# Editing a minibinder against TonB

The target is the energy transducer TonB from Betaproteobacteria.

Target sequence: MTSDAGQTAPSSPGGAARGGARSTAPTAPDVTPDGASADDLRQYRLSLAISARRFKRYPVLARERGWEGTAEVALDVNALLPVPEVVLVRSSGQGVLDEQALEMMTQAARVTSLPPSLKGRDFRILLPVKFSLEGDQ

Starting binder: MLSLEEVLEIARRAIKDWREGNYYEDDHGYHYRRYGNATFALSYDPEDDTFFVIVRHGNIDYVLGDLTEETLEKRRLN

Backbone model:
């Protein structure tokens, strides 16, 4: 099972020697995101990330203490939730930074409209939020 | 549901496959491969030298953007 050719599923021998072969079927016969759906997810994540930057703040206590780190935050969207859910997936190591990361994502989700094509879909948007005192104040 | 580390590992392998030409490409410019019970779709932005990756497992899409090999490695070590 651990075939090292492309380090991927054994049932996809693919054109390993020819990136971007001319005869591109729309997708392999497996369940994959199609290109239009992928474009919609890409645009939504981009809009969400741009909105999040507007709400990013370096907490005063963290700046005074020299605290830095990266929080991993997720936005969960699915048909069973009435609104998207913001989740801390990995702590930055400092609670005050984690709280800021969660708050900025929550605000971004409020102002970033979910496009109609993604309604009823289940997905998780993953965003790292880096707090660094060097150049990113 | 995949863990953050499982998703990031798949994303690292997606970039490796892209560099080695091991993929199927669609008419929107996304590069696809299967990895175990997951699939991924990858797009490369040459202006920023960054990747966008979707990992699909079950009925859930995990969406990652603004990836570089460097940032993915830092997210493993942190």
């Amino acid at each position: 099972m651990t075939s090292d050719a492309g380090q991927t599923a054994p049932s996809s021998p693919g054109g390993a020697a020819r990136g971007g072969a001319r005869s591109t079927a729309p997708t392999a016969p497996d369940v994959t995101p199609d290109g239009a759906s992928a474009d919609d997810l890409r645009q939504y994540r981009l809009s969400l990330a741009i909105s999040a930057r507007r709400f990013k703040r370096y907490p005063v206590l963290a700046r005074e203490r020299g605290w830095e780190g990266t929080a991993e935050v997720a936005l969960d969207v699915n048909a069973l939730l009435p609104v998207p859910e913001v989740v801390l997936v990995r702590s930055s190591g400092q609670g005050v930074l984690d709280e800021q990361a969660l708050e900025m994502m929550t605000q971004a989700a409020r102002v970033t409209s979910l496009p109609p094509s993604l309604k009823g879909r289940d997905f998780r948007i993953l965003l790292p939020v880096k707090f660094s005192l060097e150049g990113d104040q | 549901m995949l863990s953050l580390e499982e998703v990031l590992e798949i994303a690292r392998r997606a970039i490796k496959d892209w560099r080695e030409g091991n993929y199927y490409e669609d008419d929107h410019g996304y590069h696809y491969r299967r990895y175990g019970n997951a699939t991924f779709a990858l797009s490369y932005d040459p202006e920023d030298d960054t990747f966008f990756v979707i990992v699909r497992h079950g009925n859930i899409d995990y969406v990652l953007g603004d990836l570089t090999e460097e940032t993915l490695e830092k997210r493993r070590l942190n």

All structures and outcomes here come from comparing computed predictions, and none is measured.

## 1. Ile60→Tyr

Binder Ile60, on strand 5, rests against target Phe123. Tyrosine here is predicted to be neutral, so the starting design remains the current lead. The binder shifts, and the ring touches target Asp122, Phe123 and Arg124 while hydrogen bonding to Asp76. These added contacts bring no evident advantage.

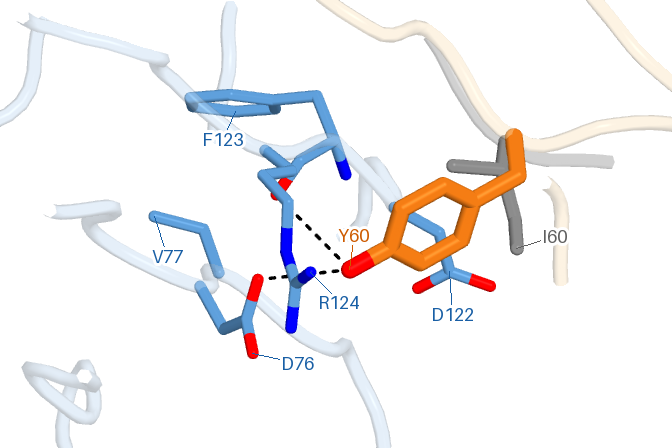
Ile60→Tyr near target Asp76 and Asp122 to Arg124, with the old side chain gray, the new one orange and target residues blue. These views use one predicted model apiece and draw its polar contacts as dashes; some don't hold up in repeat predictions, and the text doesn't count them.

## 2. Phe52→Val/Leu64→Phe/Asn78→Gln

Binder Phe52 (strand 4) lies against target Arg42, Leu64 (strand 5) against target Leu126, and the terminal Asn78 grazes target Arg90. Predicted affinity is much lower. Val52 and Phe64 keep their partners and Gln78 has none, but the binder moves, losing other contacts with target Gly35 and Leu126. Shrinking one hydrophobic side chain while enlarging another may change how the sheet sits.

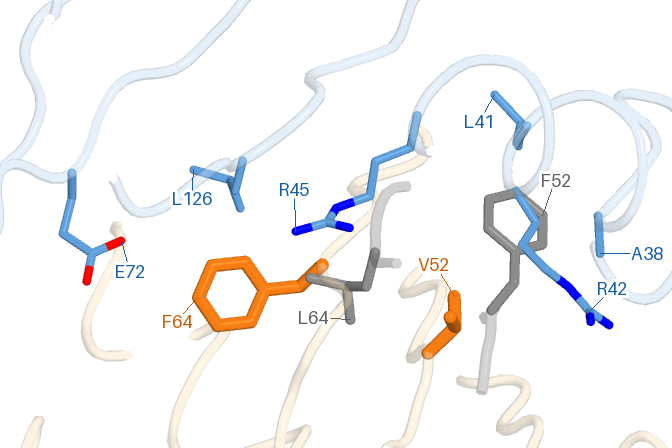
Phe52→Val and Leu64→Phe, with target residues including Arg42 and Leu126.

## 3. Tyr32→His

On strand 2, binder Tyr32 contacts target Thr32 and Pro33 and hydrogen bonds to the Gly35 backbone. The edit is predicted to be beneficial, and this mutant becomes the current lead. Histidine only brushes Thr32 and Pro33, while a shift brings binder Ile60 against target Asp122. The contacts do not readily explain the gain, though a smaller ring may let this target loop settle more comfortably.

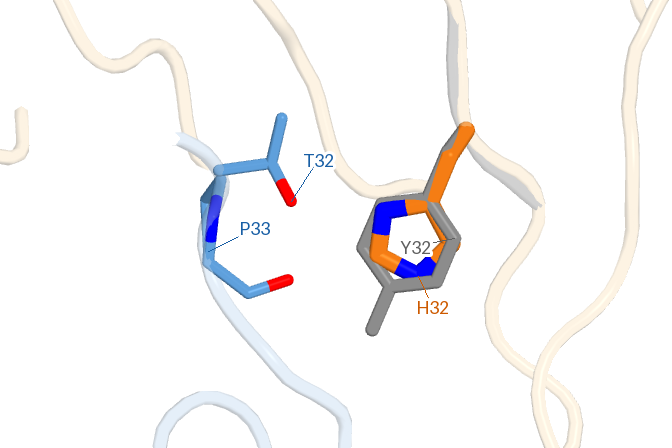
Tyr32→His beside target Thr32 and Pro33, with the earlier binder superposed on the new pose.

## 4. Gly65→Ala

Binder Gly65, in the loop after strand 5, hardly reaches target Arg45. With alanine, predicted affinity is about the same, and the edit is not kept. The methyl group meets Arg45, and in the adjusted pose binder Val7 touches target Leu126. There seems to be room for a small side chain, but little reward.

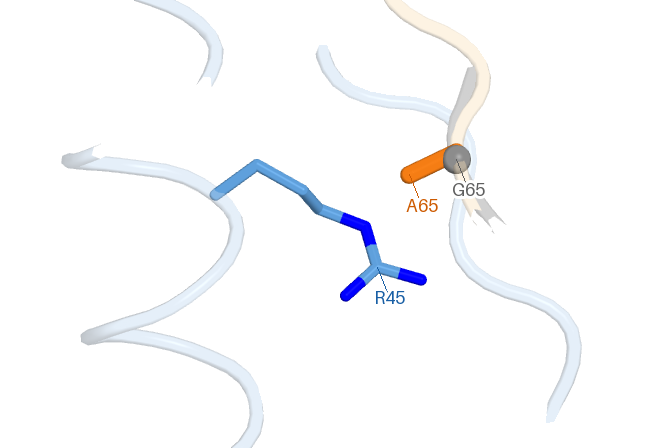
Gly65→Ala next to target Arg45.

## 5. Ile60→Thr

In the current lead, Ile60 touches target Asp122 and Phe123. Threonine is predicted to be neutral, so isoleucine stays. The pose changes and only the Phe123 contact remains, suggesting that this position does not need a large hydrophobic group.

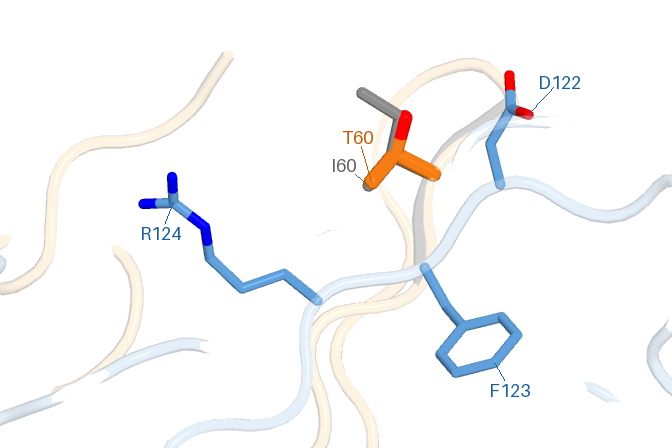
Ile60→Thr by target Asp122 to Arg124, with the earlier binder overlaid on the new pose.

## 6. His32→Tyr/Arg56→Gln/Gly65→Val

Binder Arg56, on strand 4, lies along target Thr32 and Pro33 and hydrogen bonds to the Thr32 backbone, despite the like charge of target Arg121 nearby. Binder His32 skims the same loop, and Gly65 skims target Arg45. Together the edits are predicted to destabilize the complex severely.

Gln56 loses the hydrogen bond and most of the packing. In the shifted pose, Tyr32 meets target Ala28, Pro29 and Thr32, and Val65 meets target Arg45 and Leu127, while binder Asp26 and Tyr30 let go of target Gly35. Losing arginine is a plausible cause, but the mutant also undoes the histidine gain and adds bulk at position 65.

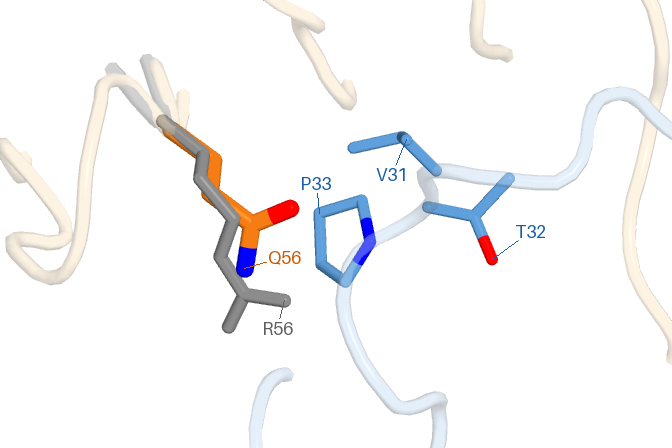
Arg56→Gln near target Val31 to Pro33, with the earlier binder placed on the new pose.

## 7. Asp26→Glu/Arg56→Ile/Ile60→Thr

Binder Asp26 (strand 1) and Arg56 hydrogen bond to the target backbone at Gly35 and Thr32 respectively, and Ile60 touches target Asp122 and Phe123. This combination is predicted to be strongly deleterious. No reliable pose emerges, so new contacts cannot be read. Since Thr60 alone is neutral, suspicion falls on the other edits: glutamate lengthens one hydrogen-bonding side chain, and isoleucine replaces the other with hydrocarbon.

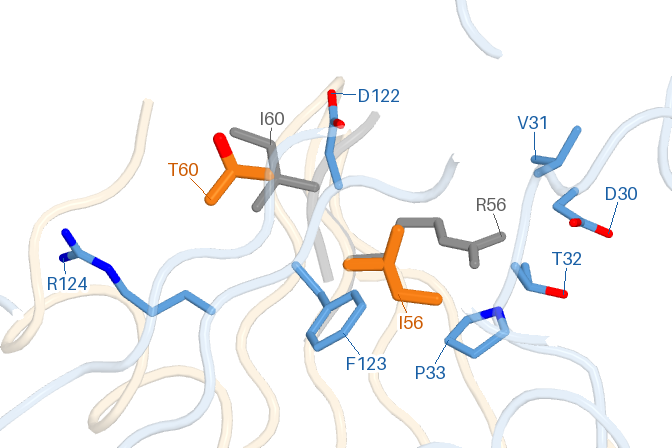
Arg56→Ile and Ile60→Thr, mapped onto the earlier pose near target Asp30 to Pro33 and Asp122 to Arg124.

## 8. Tyr62→Leu/Val63→Ile/Leu77→Met

Binder Tyr62 leans on target Arg124. Its strand 5 neighbor Val63 sits among target Leu41, Arg45 and Ile125 and pairs its backbone with Arg124 and Leu126. Binder Leu77, on helix 2, touches target Arg90. Predicted affinity is lower for this mutant.

All three positions keep their partners, and Ile63 also reaches target Phe123. Elsewhere, binder Ile60 loses Phe123 and Leu4 trades target Leu126 for Val89. Isoleucine may crowd a site that suits valine, though losing the tyrosine ring could matter too.

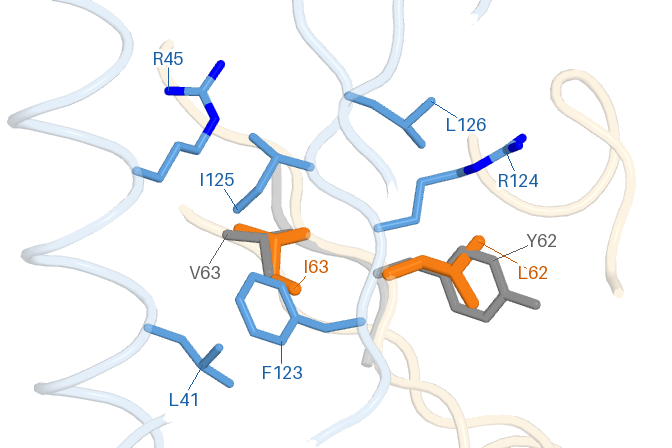
Val63→Ile and Tyr62→Leu among target Leu41, Arg45 and Phe123 to Leu126.

## 9. Phe52→Met/Asp61→Glu/Leu77→Arg

Binder Phe52 and Leu77 contact target Arg42 and Arg90 respectively. Asp61, on binder strand 5, touches target Leu41 and makes backbone hydrogen bonds with Asp122 and Arg124. The edits are predicted to destabilize the complex greatly.

Glu61 retains the pairing and forms a salt bridge with target Arg121, and Met52 reaches target Arg42 and Arg45. However, Arg77 has no stable partner, binder Ser43 loses its hydrogen bond to Arg42, and binder Ile60 disengages. Removing a ring beside one target arginine and adding positive charge near another may both be costly.

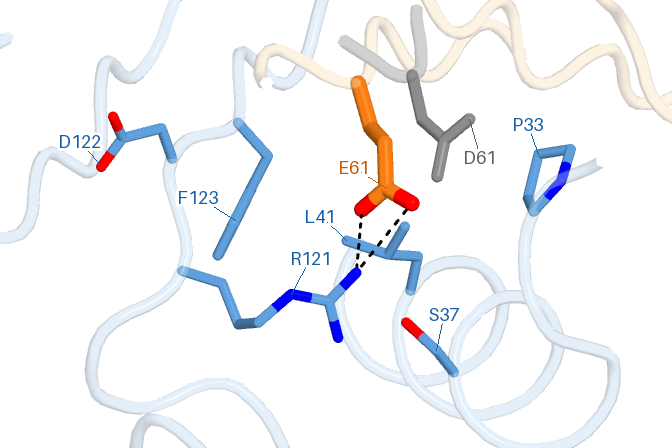
Asp61→Glu with target residues including Leu41, Arg121 and Asp122.

## 10. Ile60→Gln

This edit puts an amide where binder Ile60 meets target Asp122 and Phe123. Predicted affinity hardly moves, and the current lead stands. Glutamine keeps both contacts, while binder Asp61 gains target Phe123 and Met1 loses target Arg124. Position 60 appears indifferent to polarity.

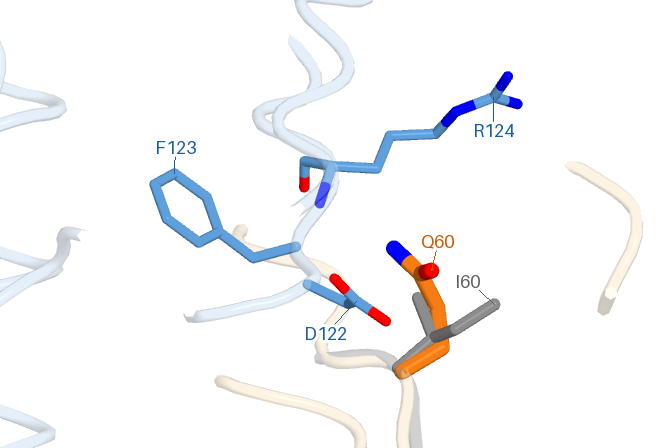
Ile60→Gln beside target Asp122 to Arg124, with the earlier binder aligned to the new pose.

## 11. Arg56→Phe/Asp61→Arg/Val63→Thr

Binder Arg56 holds target Thr32 and Pro33, while binder Asp61 and Val63 pair with the target strand and touch its helical Leu41. The predicted effect is strongly deleterious, and the model finds no trustworthy placement. Chemistry suggests several possible reasons: phenylalanine lacks arginine's hydrogen bond donors, Arg61 would bring positive charge near target Arg121, and threonine puts a hydroxyl in a largely nonpolar site.

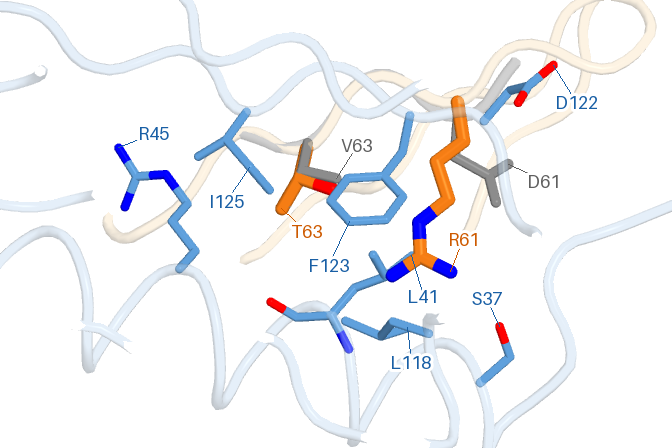
Asp61→Arg and Val63→Thr, mapped onto the earlier pose near target Leu41, Arg45, Phe123 and Ile125.

## 12. Arg75→Lys

From helix 2, binder Arg75 forms a salt bridge with target Glu72, makes a backbone hydrogen bond to Arg90 and touches Pro128. Lysine is predicted to be neutral and is not adopted. It keeps only the salt bridge, which suggests that charge is the main contribution here.

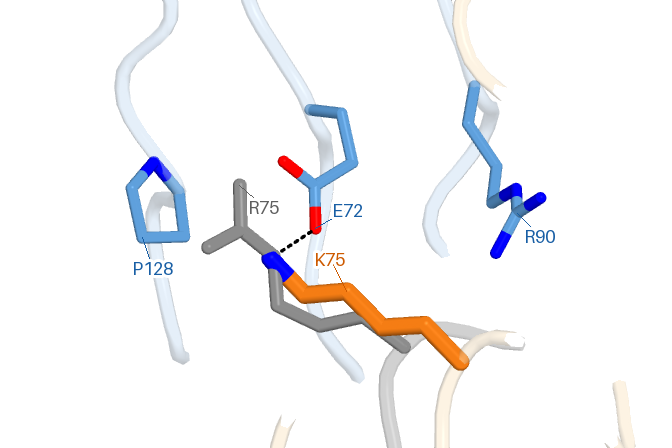
Arg75→Lys with target Glu72, Arg90 and Pro128.

## 13. Asn59→Lys

Binder Asn59, in the loop before strand 5, makes glancing contact with target Asp122. The edit leaves predicted affinity essentially unchanged, and the current lead is retained. The binder shifts, but lysine still only grazes Asp122. A nearby opposite charge evidently does not guarantee a salt bridge.

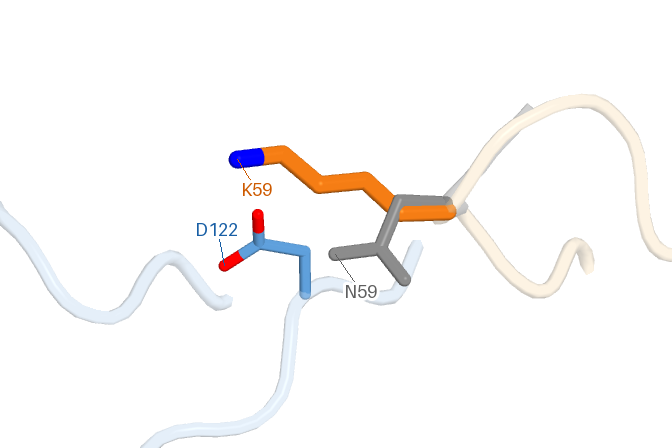
Asn59→Lys near target Asp122, with the earlier binder superposed on the new pose.

## 14. Met1→Trp

The binder's N-terminal Met1 rests on target Arg124. With tryptophan, predicted affinity is far lower. The indole touches target Arg124 and Asp76, while binder Ile60 loses target Phe123. These modest changes do not account for so large a drop, although a rigid, bulky ring may fit poorly beside the paired strands.

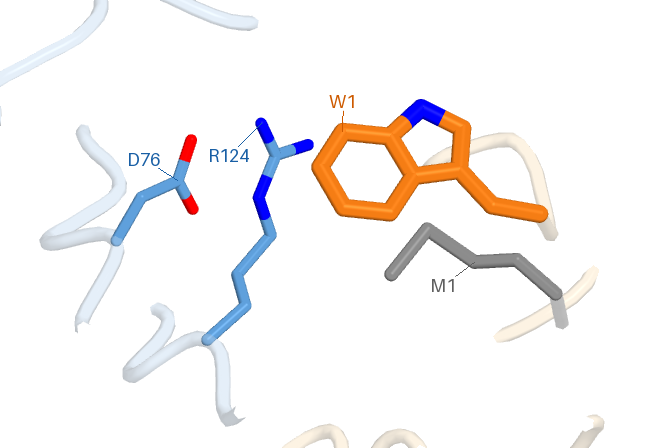
Met1→Trp beside target Asp76 and Arg124.

## 15. Arg34→Tyr

Binder Arg34, on strand 2, has no lasting contact with the target. The swap is predicted to be neutral and is left behind. Tyrosine finds no partner either, as expected for a position outside the interface.

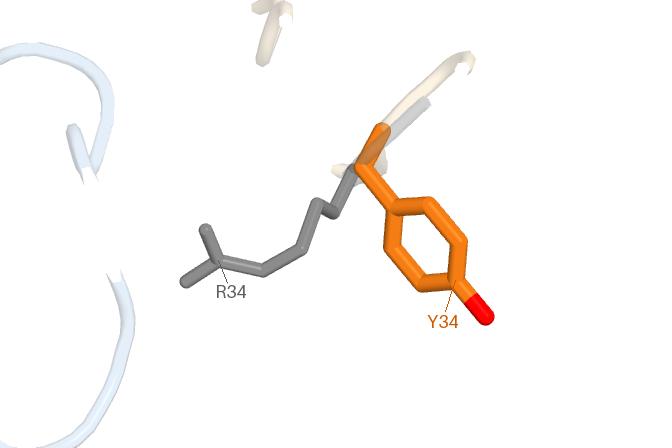
Arg34→Tyr, with the earlier binder overlaid on the new pose and no target residue near enough to draw.

## 16. Leu4→Met

On helix 1, binder Leu4 nestles against target Glu72, Arg90 and Leu126. Methionine is predicted neither to stabilize nor to destabilize the complex, so leucine stays. After a shift, Met4 contacts target Val89 and Leu126. Either aliphatic side chain seems able to cover this patch.

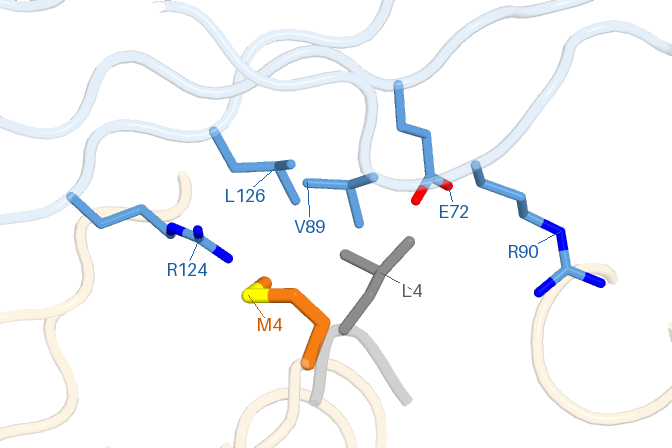
Leu4→Met among target Glu72, Val89, Arg90, Arg124 and Leu126.

## 17. His28→Tyr/Ile54→Val/Arg76→Leu

Binder His28, in a loop, touches target Gly35 and Ala36 and hydrogen bonds to Asp39. Binder Ile54 (strand 4) contacts target Pro33, Ala38 and Leu41, and Arg76 (helix 2) brushes target Arg90. The set is predicted to be neutral and is not carried forward.

Tyr28 and Val54 preserve the packing, and Leu76 has no steady partner. The hydrogen bonds from position 28 to target Asp39 and from binder Ser43 to target Arg42 disappear, so they may be dispensable, or offset by other changes.

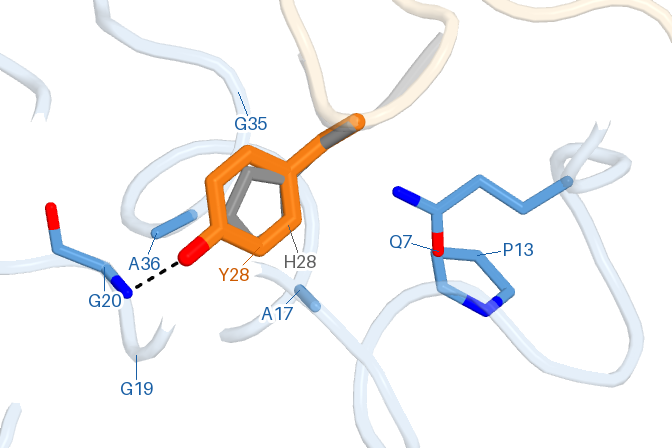
His28→Tyr near target residues including Gly35 and Ala36, with the earlier binder aligned to the new pose.

## 18. Glu5→Asp/Arg33→Asn/Lys74→Glu

In the current lead, Glu5 (helix 1), Arg33 (strand 2) and Lys74 (helix 2) all lack a steady target contact. The edits are predicted to stabilize the complex, and this mutant becomes the current lead.

The pose shifts, Asp5 forms a salt bridge with target Arg90, as Glu5 does in the starting design, and binder Tyr30 gains a hydrogen bond to the backbone of target Asp39. Asn33 and Glu74 remain unengaged, but they make the binder more negative, which may suit this arginine-rich surface. No single edit can be credited.

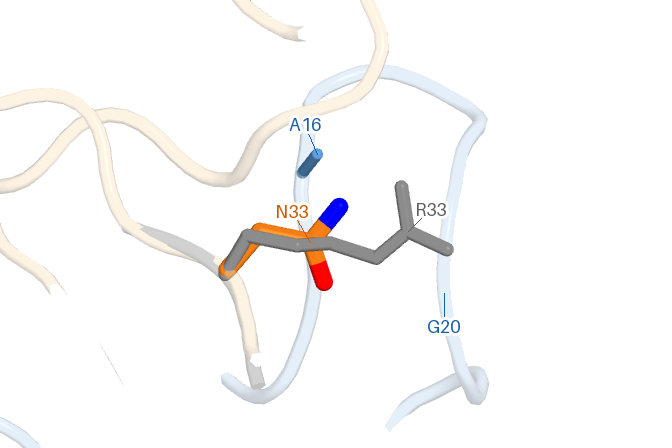
Arg33→Asn near target Ala16 and Gly20, with the earlier binder placed on the new pose.

## What the predictions favor

The best design overall is mutant 18, which carries Glu5→Asp/Tyr32→His/Arg33→Asn/Lys74→Glu and has higher predicted affinity than the start.

Final binder: MLSLDEVLEIARRAIKDWREGNYYEDDHGYHHNRYGNATFALSYDPEDDTFFVIVRHGNIDYVLGDLTEETLEERRLN

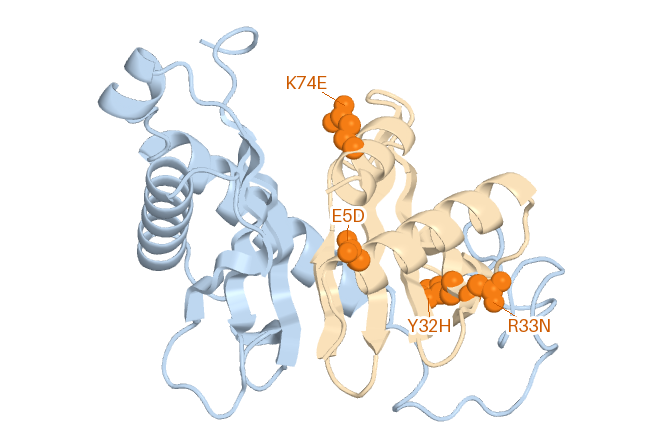
The final complex, with the target pale blue, the binder pale orange and side chains that differ from the start as orange spheres.

The modelled interface centers on binder strand 5, where Asp61 and Val63 pair with the backbone of target Asp122, Arg124 and Leu126. The predictions favor compact nonpolar side chains at binder positions 54 and 63, against target Leu41. They also favor retaining Phe52 against target Arg42, and the polar and aromatic groups of Asp26, Tyr30 and Arg56 along target Thr32 to Asp39. Support for these residues comes from contacts and combined edits, whereas the preference for histidine over tyrosine at binder position 32 is isolated directly.

Around that center, the predictions favor complementary charge: binder Asp5, Asp61 and Asp66 face target Arg90, Arg121 and Arg45, and arginine or lysine at position 75 faces target Glu72. Binder position 4 accepts leucine or methionine, and position 60 tolerates varied chemistry.

They disfavor tryptophan at binder position 1 and every tested combination that replaces Phe52, Arg56, Asp61 or Val63. Extra contacts alone are a poor guide, since several larger side chains touch more of the target without raising predicted affinity.